Binder side chains against a streptococcal minor capsid protein

The site on this Streptococcus minor capsid protein posed a problem of mixed chemistry. Hydrophobic side chains lay among acidic and basic ones, mostly on strands and loops, so a binder had to cover nonpolar surface without stranding the neighboring charges away from water or a partner.

Target sequence: MIDKRMLVDTAIIKKRIGIDEWGKETFGGDLYIDPCRFDESTSHVQSQKSGKSKNRTDQFAGVLYIDTDYCNFEIDRSYIDGKLIVDNQEYIIVKIIPNRHPISKRILTYEIEVI

Starting minibinder, 83 residues: SSEEDQRLAKEAGLTALNTGDLEKAKKVVEKIKDPKVREVILELLEVGAAHAEEIKKRKPPFQDLLLQKQKEEFADELYKIAQ

All structures and binding outcomes here were predicted by computer, not measured. Each variant was made from the template, meaning the best design up to that point, and every change was in the binder.

Variant 1. L44P replaced a leucine in helix 3 that rested against target Ile103. The calculation disfavored it, and the starting design remained the template. No reliable binding arrangement emerged. Proline lacks the backbone NH needed for helical hydrogen bonding, so it may have distorted the helix.

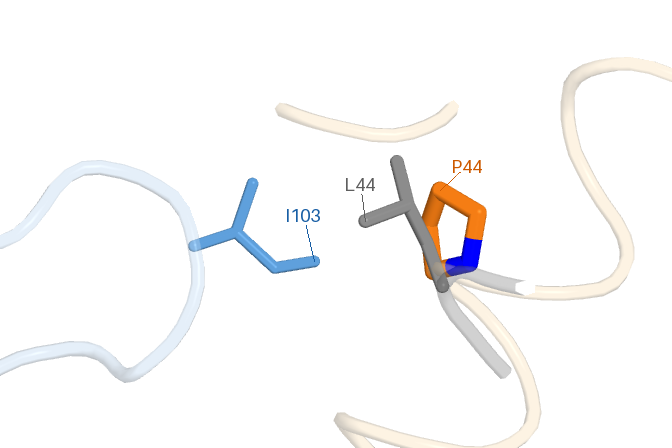
L44P near target Ile103, with the old side chain in gray, the new one in orange and the target in blue. Each close-up shows one of several predicted models, with close polar atoms joined by dashes; the text goes by what most predictions agree on, which may be fewer bonds.

Variant 2. V47L+K69R changed a helix 3 valine touching target Pro102 and a helix 4 lysine that lay against target Ile2 and Leu108 while forming salt bridges to Asp67 and Asp69. The calculation was essentially indifferent, and the template was kept. Leu47 still touched target Pro102. Arg69 retained both salt bridges and reached target Met1, but also approached the positive target Arg106, so added packing and repulsion may have offset each other.

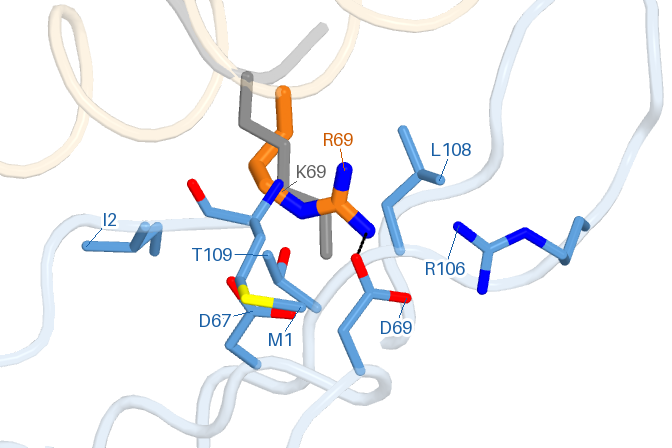
K69R among target Met1, Ile2, Asp67, Asp69, Arg106 and Leu108.

Variant 3. L66I exchanged a helix 4 leucine, seated against target Thr109 and Glu111, for its isomer. It was strongly favored by the calculation and became the template. Ile66 touched target Tyr65 and Glu111. In the binder's nearby loop, Pro61 and Phe62 now reached target Val63, and Phe62 also met target Asp39, although binder Lys69 lost a hydrogen bond to the backbone of target Leu108. Branching closer to the backbone probably let this region fit the target's strands more closely.

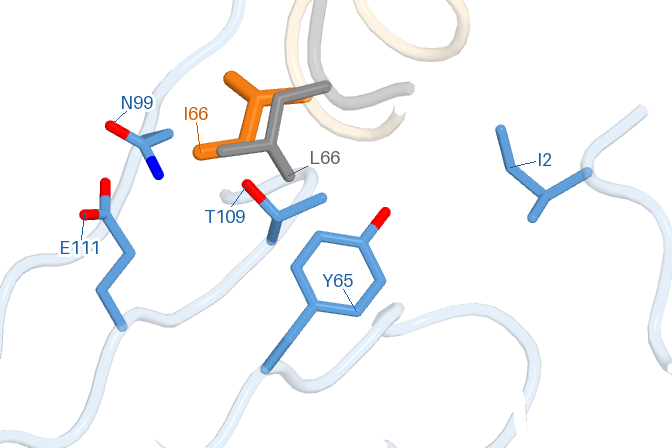
L66I beside target Tyr65, Asn99, Thr109 and Glu111.

Variant 4. Q68E+K69R altered a helix 4 glutamine touching target Ile2, along with the lysine paired with target Asp67 and Asp69. The calculation strongly disfavored the combination, which was dropped. Glu68 made no lasting contact, Arg69 kept the salt bridges but sat near target Arg106, and binder Ile81 left target Ile103. Repulsion may have contributed, but K69R had also appeared in the neutral variant 2, so it could not be blamed alone.

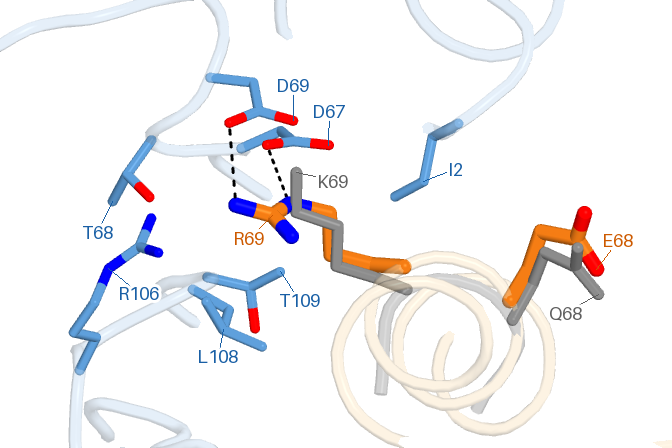
Q68E+K69R with target Ile2, Asp67, Asp69, Arg106 and Leu108.

Variant 5. I81R put a charged residue near the end of helix 4, where isoleucine had leaned on target Ile103. This was heavily disfavored and was not kept. Arg81 still touched that residue and hydrogen-bonded to its backbone, while binder Glu73 lost its backbone hydrogen bond to target His101. The new bond probably did not repay the cost of holding a charge against a hydrophobic side chain.

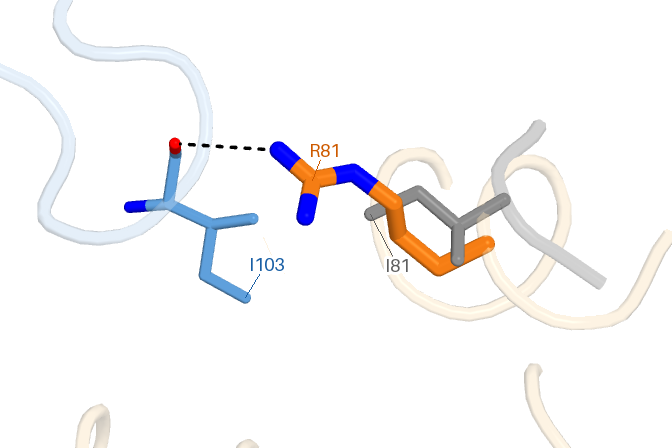
I81R next to target Ile103.

Variant 6. Q68E+E72I changed the glutamine on target Ile2 and a helix 4 glutamate that touched target Met1 and hydrogen-bonded to its backbone. The calculation favored the pair, and both joined L66I in the template. Glu68 lay against target Ile2, and Ile72 against target Met1 without the hydrogen bond. A nonpolar partner plausibly suited methionine better, although neither change was tested alone.

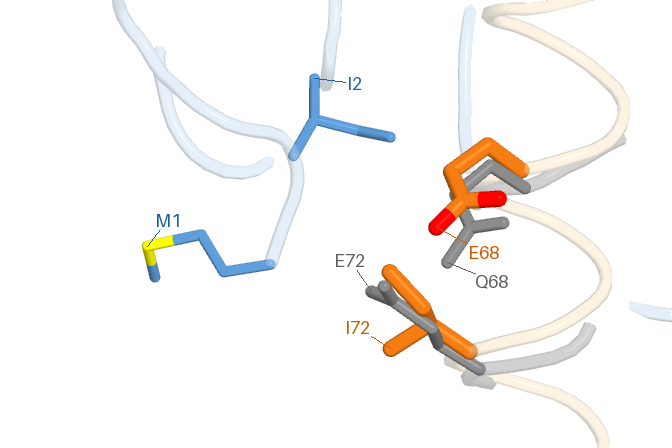
Q68E+E72I alongside target Met1 and Ile2.

Variant 7. I72L+L78F replaced the isoleucine on target Met1 and a helix 4 leucine that only grazed target Ile103. Strongly disfavored by the calculation, it left the template unchanged. The binder could not be placed with confidence, so no contacts explained the result. Either the altered branching or the bulkier ring could have disturbed packing.

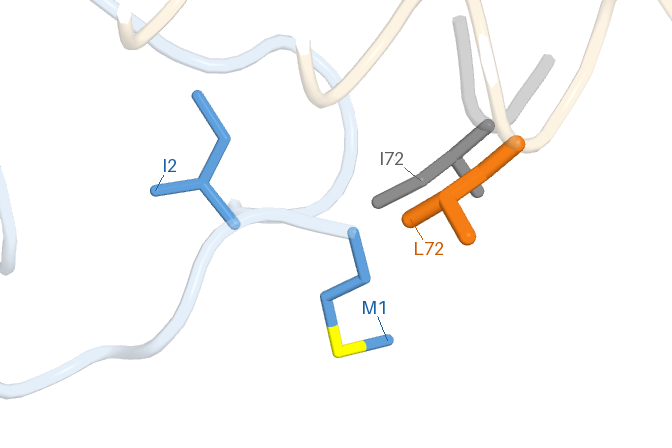
I72L near target Met1 and Ile2.

Variant 8. P60A+L65K changed a loop proline that brushed target Glu111 and a helix 4 leucine lying on target Met6 and Tyr65. The calculation weighed heavily against it, and neither change was retained. Ala60 stayed peripheral, while Lys65 touched target Ile2 and Met6. Binder Pro61 and Phe62 lost target Val63, with Phe62 also trading target Asp39 for Ile2, Met6 and Leu7. A looser loop, a charge on a hydrophobic patch, or both may have been responsible.

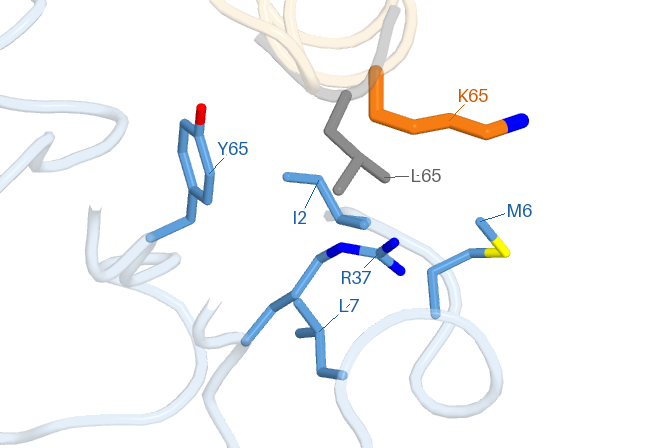
L65K among target Ile2, Met6, Leu7, Arg37 and Tyr65.

Variant 9. H51Y+I66H replaced a helix 3 histidine, which touched target Pro102 and hydrogen-bonded to the backbone of target Arg100, and the isoleucine on target Tyr65 and Glu111. The variant was strongly disfavored and set aside. Tyr51 preserved both of the histidine's interactions. His66 instead met target Asn99 and Leu108 and hydrogen-bonded to Thr109, while the binder's loop lost target Val63 and Asp39. That pattern suggested a poorer fit at position 66, without isolating it.

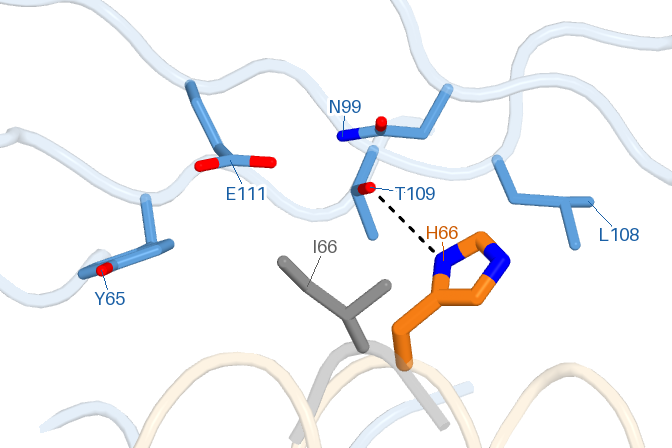
I66H with target Tyr65, Asn99, Leu108, Thr109 and Glu111.

Variant 10. H51W changed only the histidine that engaged target Arg100 and Pro102. The calculation disfavored it by a wide margin, so His51 stayed. Trp51 touched target Pro102 and Leu108 but made no hydrogen bond to Arg100. Binder Phe62 lost target Asp39 and Val63, and binder Leu65 lost target Tyr65. The large ring probably pushed neighboring parts of the interface out of position.

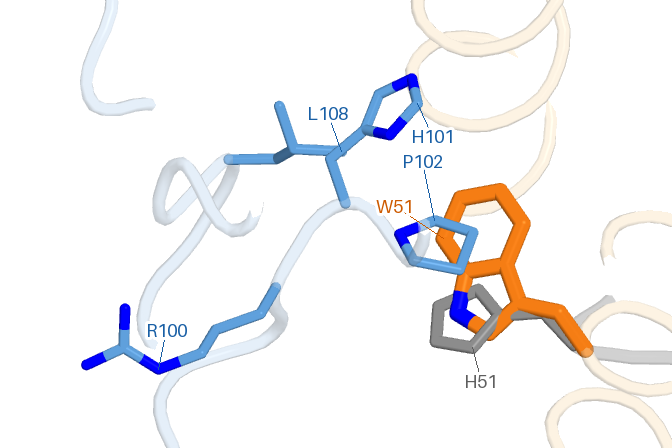
H51W beside target Arg100, His101, Pro102 and Leu108.

Variant 11. H51N+F62N replaced that same histidine and the loop phenylalanine covering target Arg37, Asp39, Val63 and Tyr65. The calculation showed no real preference, and the template stood. Asn51 kept target Pro102 but lost the backbone hydrogen bond. Asn62 hydrogen-bonded to target Arg37 and Asp39 while still touching Tyr65. Polar bonds to these charged residues may have compensated for what was lost.

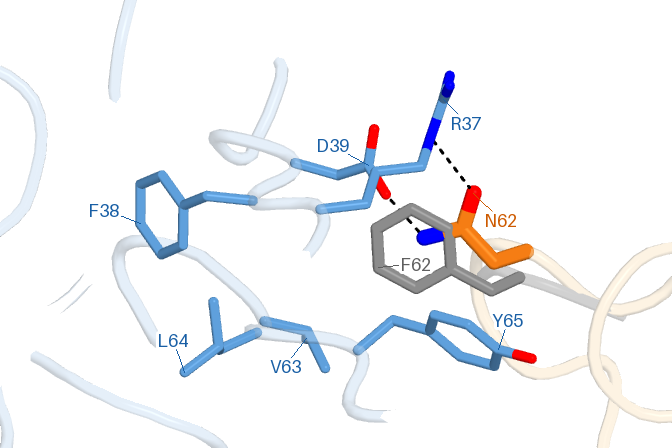
F62N facing target Arg37, Asp39, Val63 and Tyr65.

Variant 12. V47L+K69I changed the valine, now only skimming target Pro102, and the lysine bridging target Asp67 and Asp69. It was sharply disfavored by the calculation and discarded. No dependable complex was predicted. Because isoleucine cannot form salt bridges, and V47L had been tolerated in variant 2, loss of the positive charge was the likelier cause.

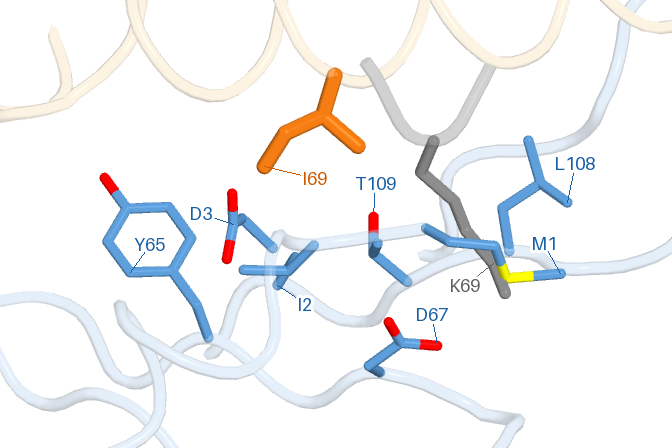
K69I among target Ile2, Asp67, Leu108 and Thr109.

Variant 13. L44Y put an aromatic ring in place of the leucine on target Ile103. It was neither favored nor disfavored, and Leu44 was retained. Tyr44 made the same contact. Together with variant 1, this suggested that the position could accept different large side chains, provided they were compatible with a helix.

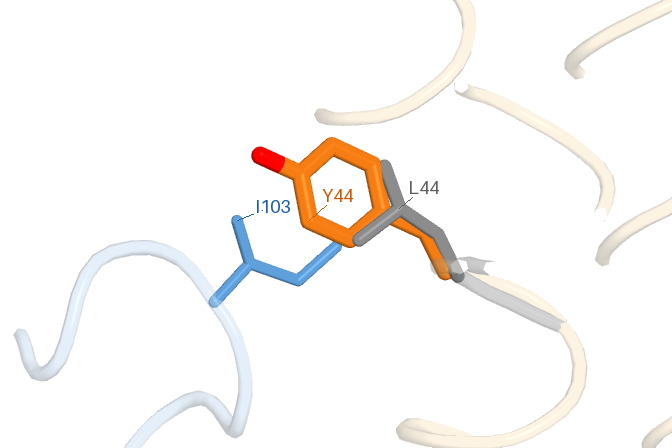
L44Y next to target Ile103.

Variant 14. P61F+I66T replaced the loop proline on target Val63 and the isoleucine on target Tyr65 and Glu111. The calculation strongly disfavored this pair, which went no further. The binder shifted, bringing Phe61 onto target Met6, Leu7, Arg37 and Tyr65 and moving Phe62 to target Asn99 and Glu111. Thr66 hydrogen-bonded to target Thr109. The new ring and the smaller, polar threonine may together have encouraged a less suitable placement.

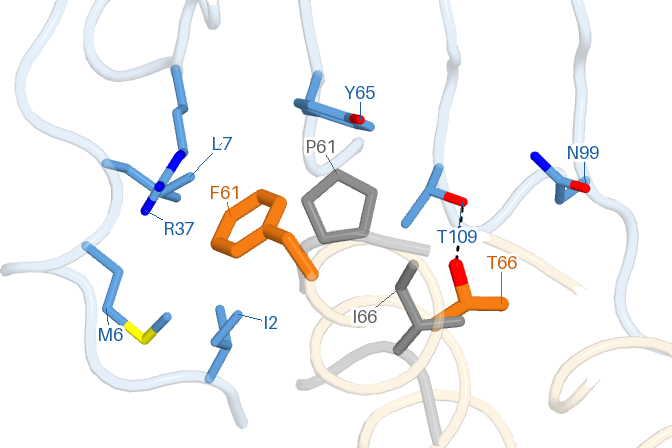
P61F+I66T, with the old binder superimposed on the new pose, near target Met6, Leu7, Arg37, Tyr65 and Thr109.

Variant 15. R58V removed a helix 3 arginine that hydrogen-bonded to target Asn99 and formed a salt bridge with target Glu111. This single change was heavily disfavored, and Arg58 remained. The prediction yielded no trustworthy placement. Valine is short and nonpolar and could supply neither interaction, which suggested that the arginine was an anchor.

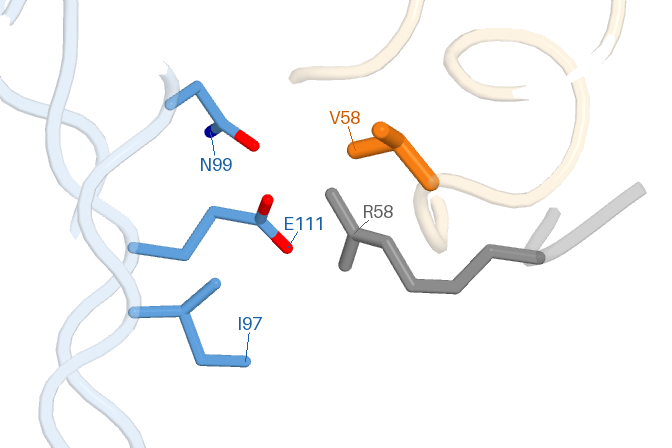
R58V, with the variant superimposed on the earlier design's pose, near target Ile97, Asn99 and Glu111.

Variant 16. I66L restored the original leucine where isoleucine touched target Tyr65 and Glu111. The calculation strongly disfavored the reversal, so the template kept Ile66. No convincing bound arrangement was found. This supported the inference from variant 3 that shape mattered here, since the two residues have the same size and similar hydrophobicity.

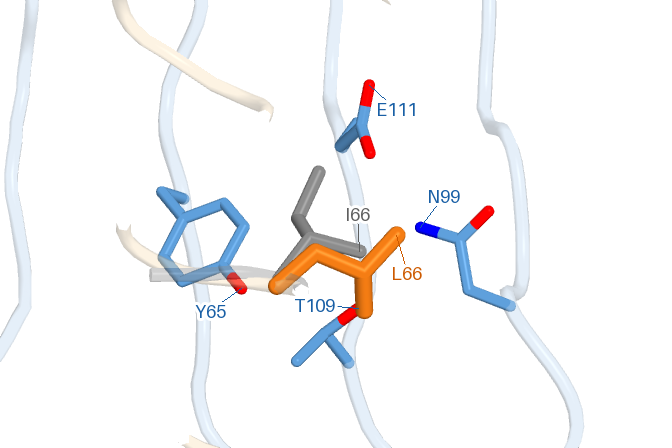
I66L beside target Tyr65, Asn99, Thr109 and Glu111.

Variant 17. E68Q+E73V changed two glutamates in helix 4. Glu68 touched target Ile2, while Glu73 formed a salt bridge with target Arg106, contacted target His101 and Leu108, and lay near the like-charged target Asp69. The pair was disfavored by the calculation and not adopted. Gln68 still touched target Ile2 and Val73 touched target His101 and Leu108, but the salt bridge was gone, and binder Glu77 and Ile81 lost target Ile103. Those losses probably outweighed the relief of repulsion and binder Phe74's new contacts with target His101.

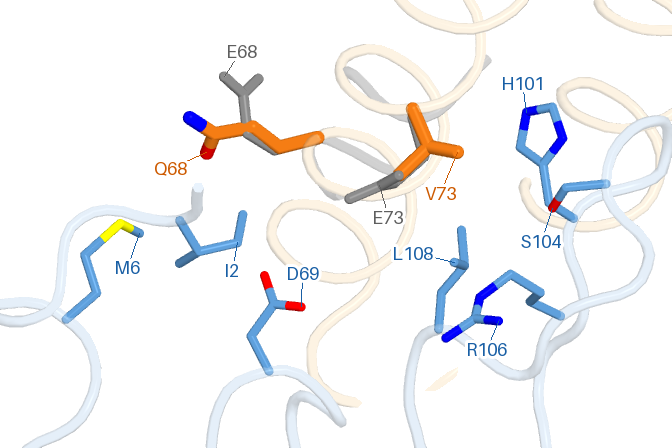
E68Q+E73V with target Ile2, Asp69, His101, Arg106 and Leu108.

The best design overall was variant 6, carrying L66I+Q68E+E72I. The calculation strongly favored it over the starting design, and its interface was predicted with confidence.

Final sequence: SSEEDQRLAKEAGLTALNTGDLEKAKKVVEKIKDPKVREVILELLEVGAAHAEEIKKRKPPFQDLILEKQKIEFADELYKIAQ

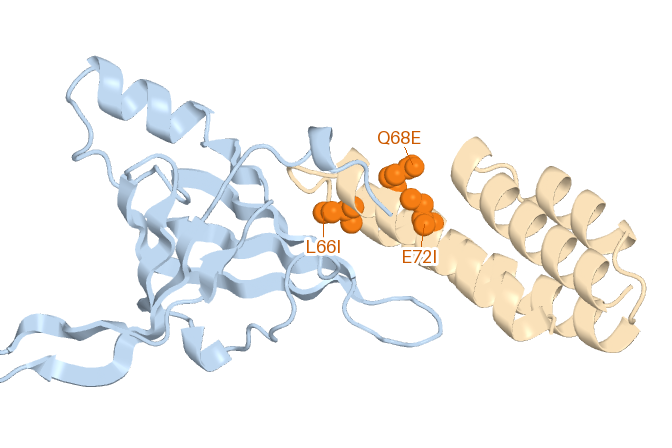
The final complex, with the target in pale blue, the binder in pale orange and the side chains that differed from the start as orange spheres.

Against the target's strands, the predictions favored isoleucine at binder position 66, beside target Tyr65 and Glu111, and arginine at 58, reaching target Asn99 and Glu111. Along the target's loop, they preferred histidine to tryptophan at 51, near target Pro102, and isoleucine to arginine at 81, on target Ile103. Single changes supported each of these preferences.

Paired changes gave less certain support for a positive residue at binder position 69, facing target Asp67 and Asp69, and for glutamate at 73, facing target Arg106. The same held for binder Leu65 on target Met6 and Tyr65, for the binder's loop prolines, and for Glu68 with Ile72 against target Ile2 and Met1. Position 44 tolerated tyrosine, and 62 tolerated asparagine when accompanied by H51N.

The predictions argued against proline within helix 3, removal of salt bridges, and positive charges in place of hydrophobic contacts. Several disfavored variants gained a hydrogen bond while losing contacts elsewhere, so a new interaction was best judged by what happened to the whole modelled interface.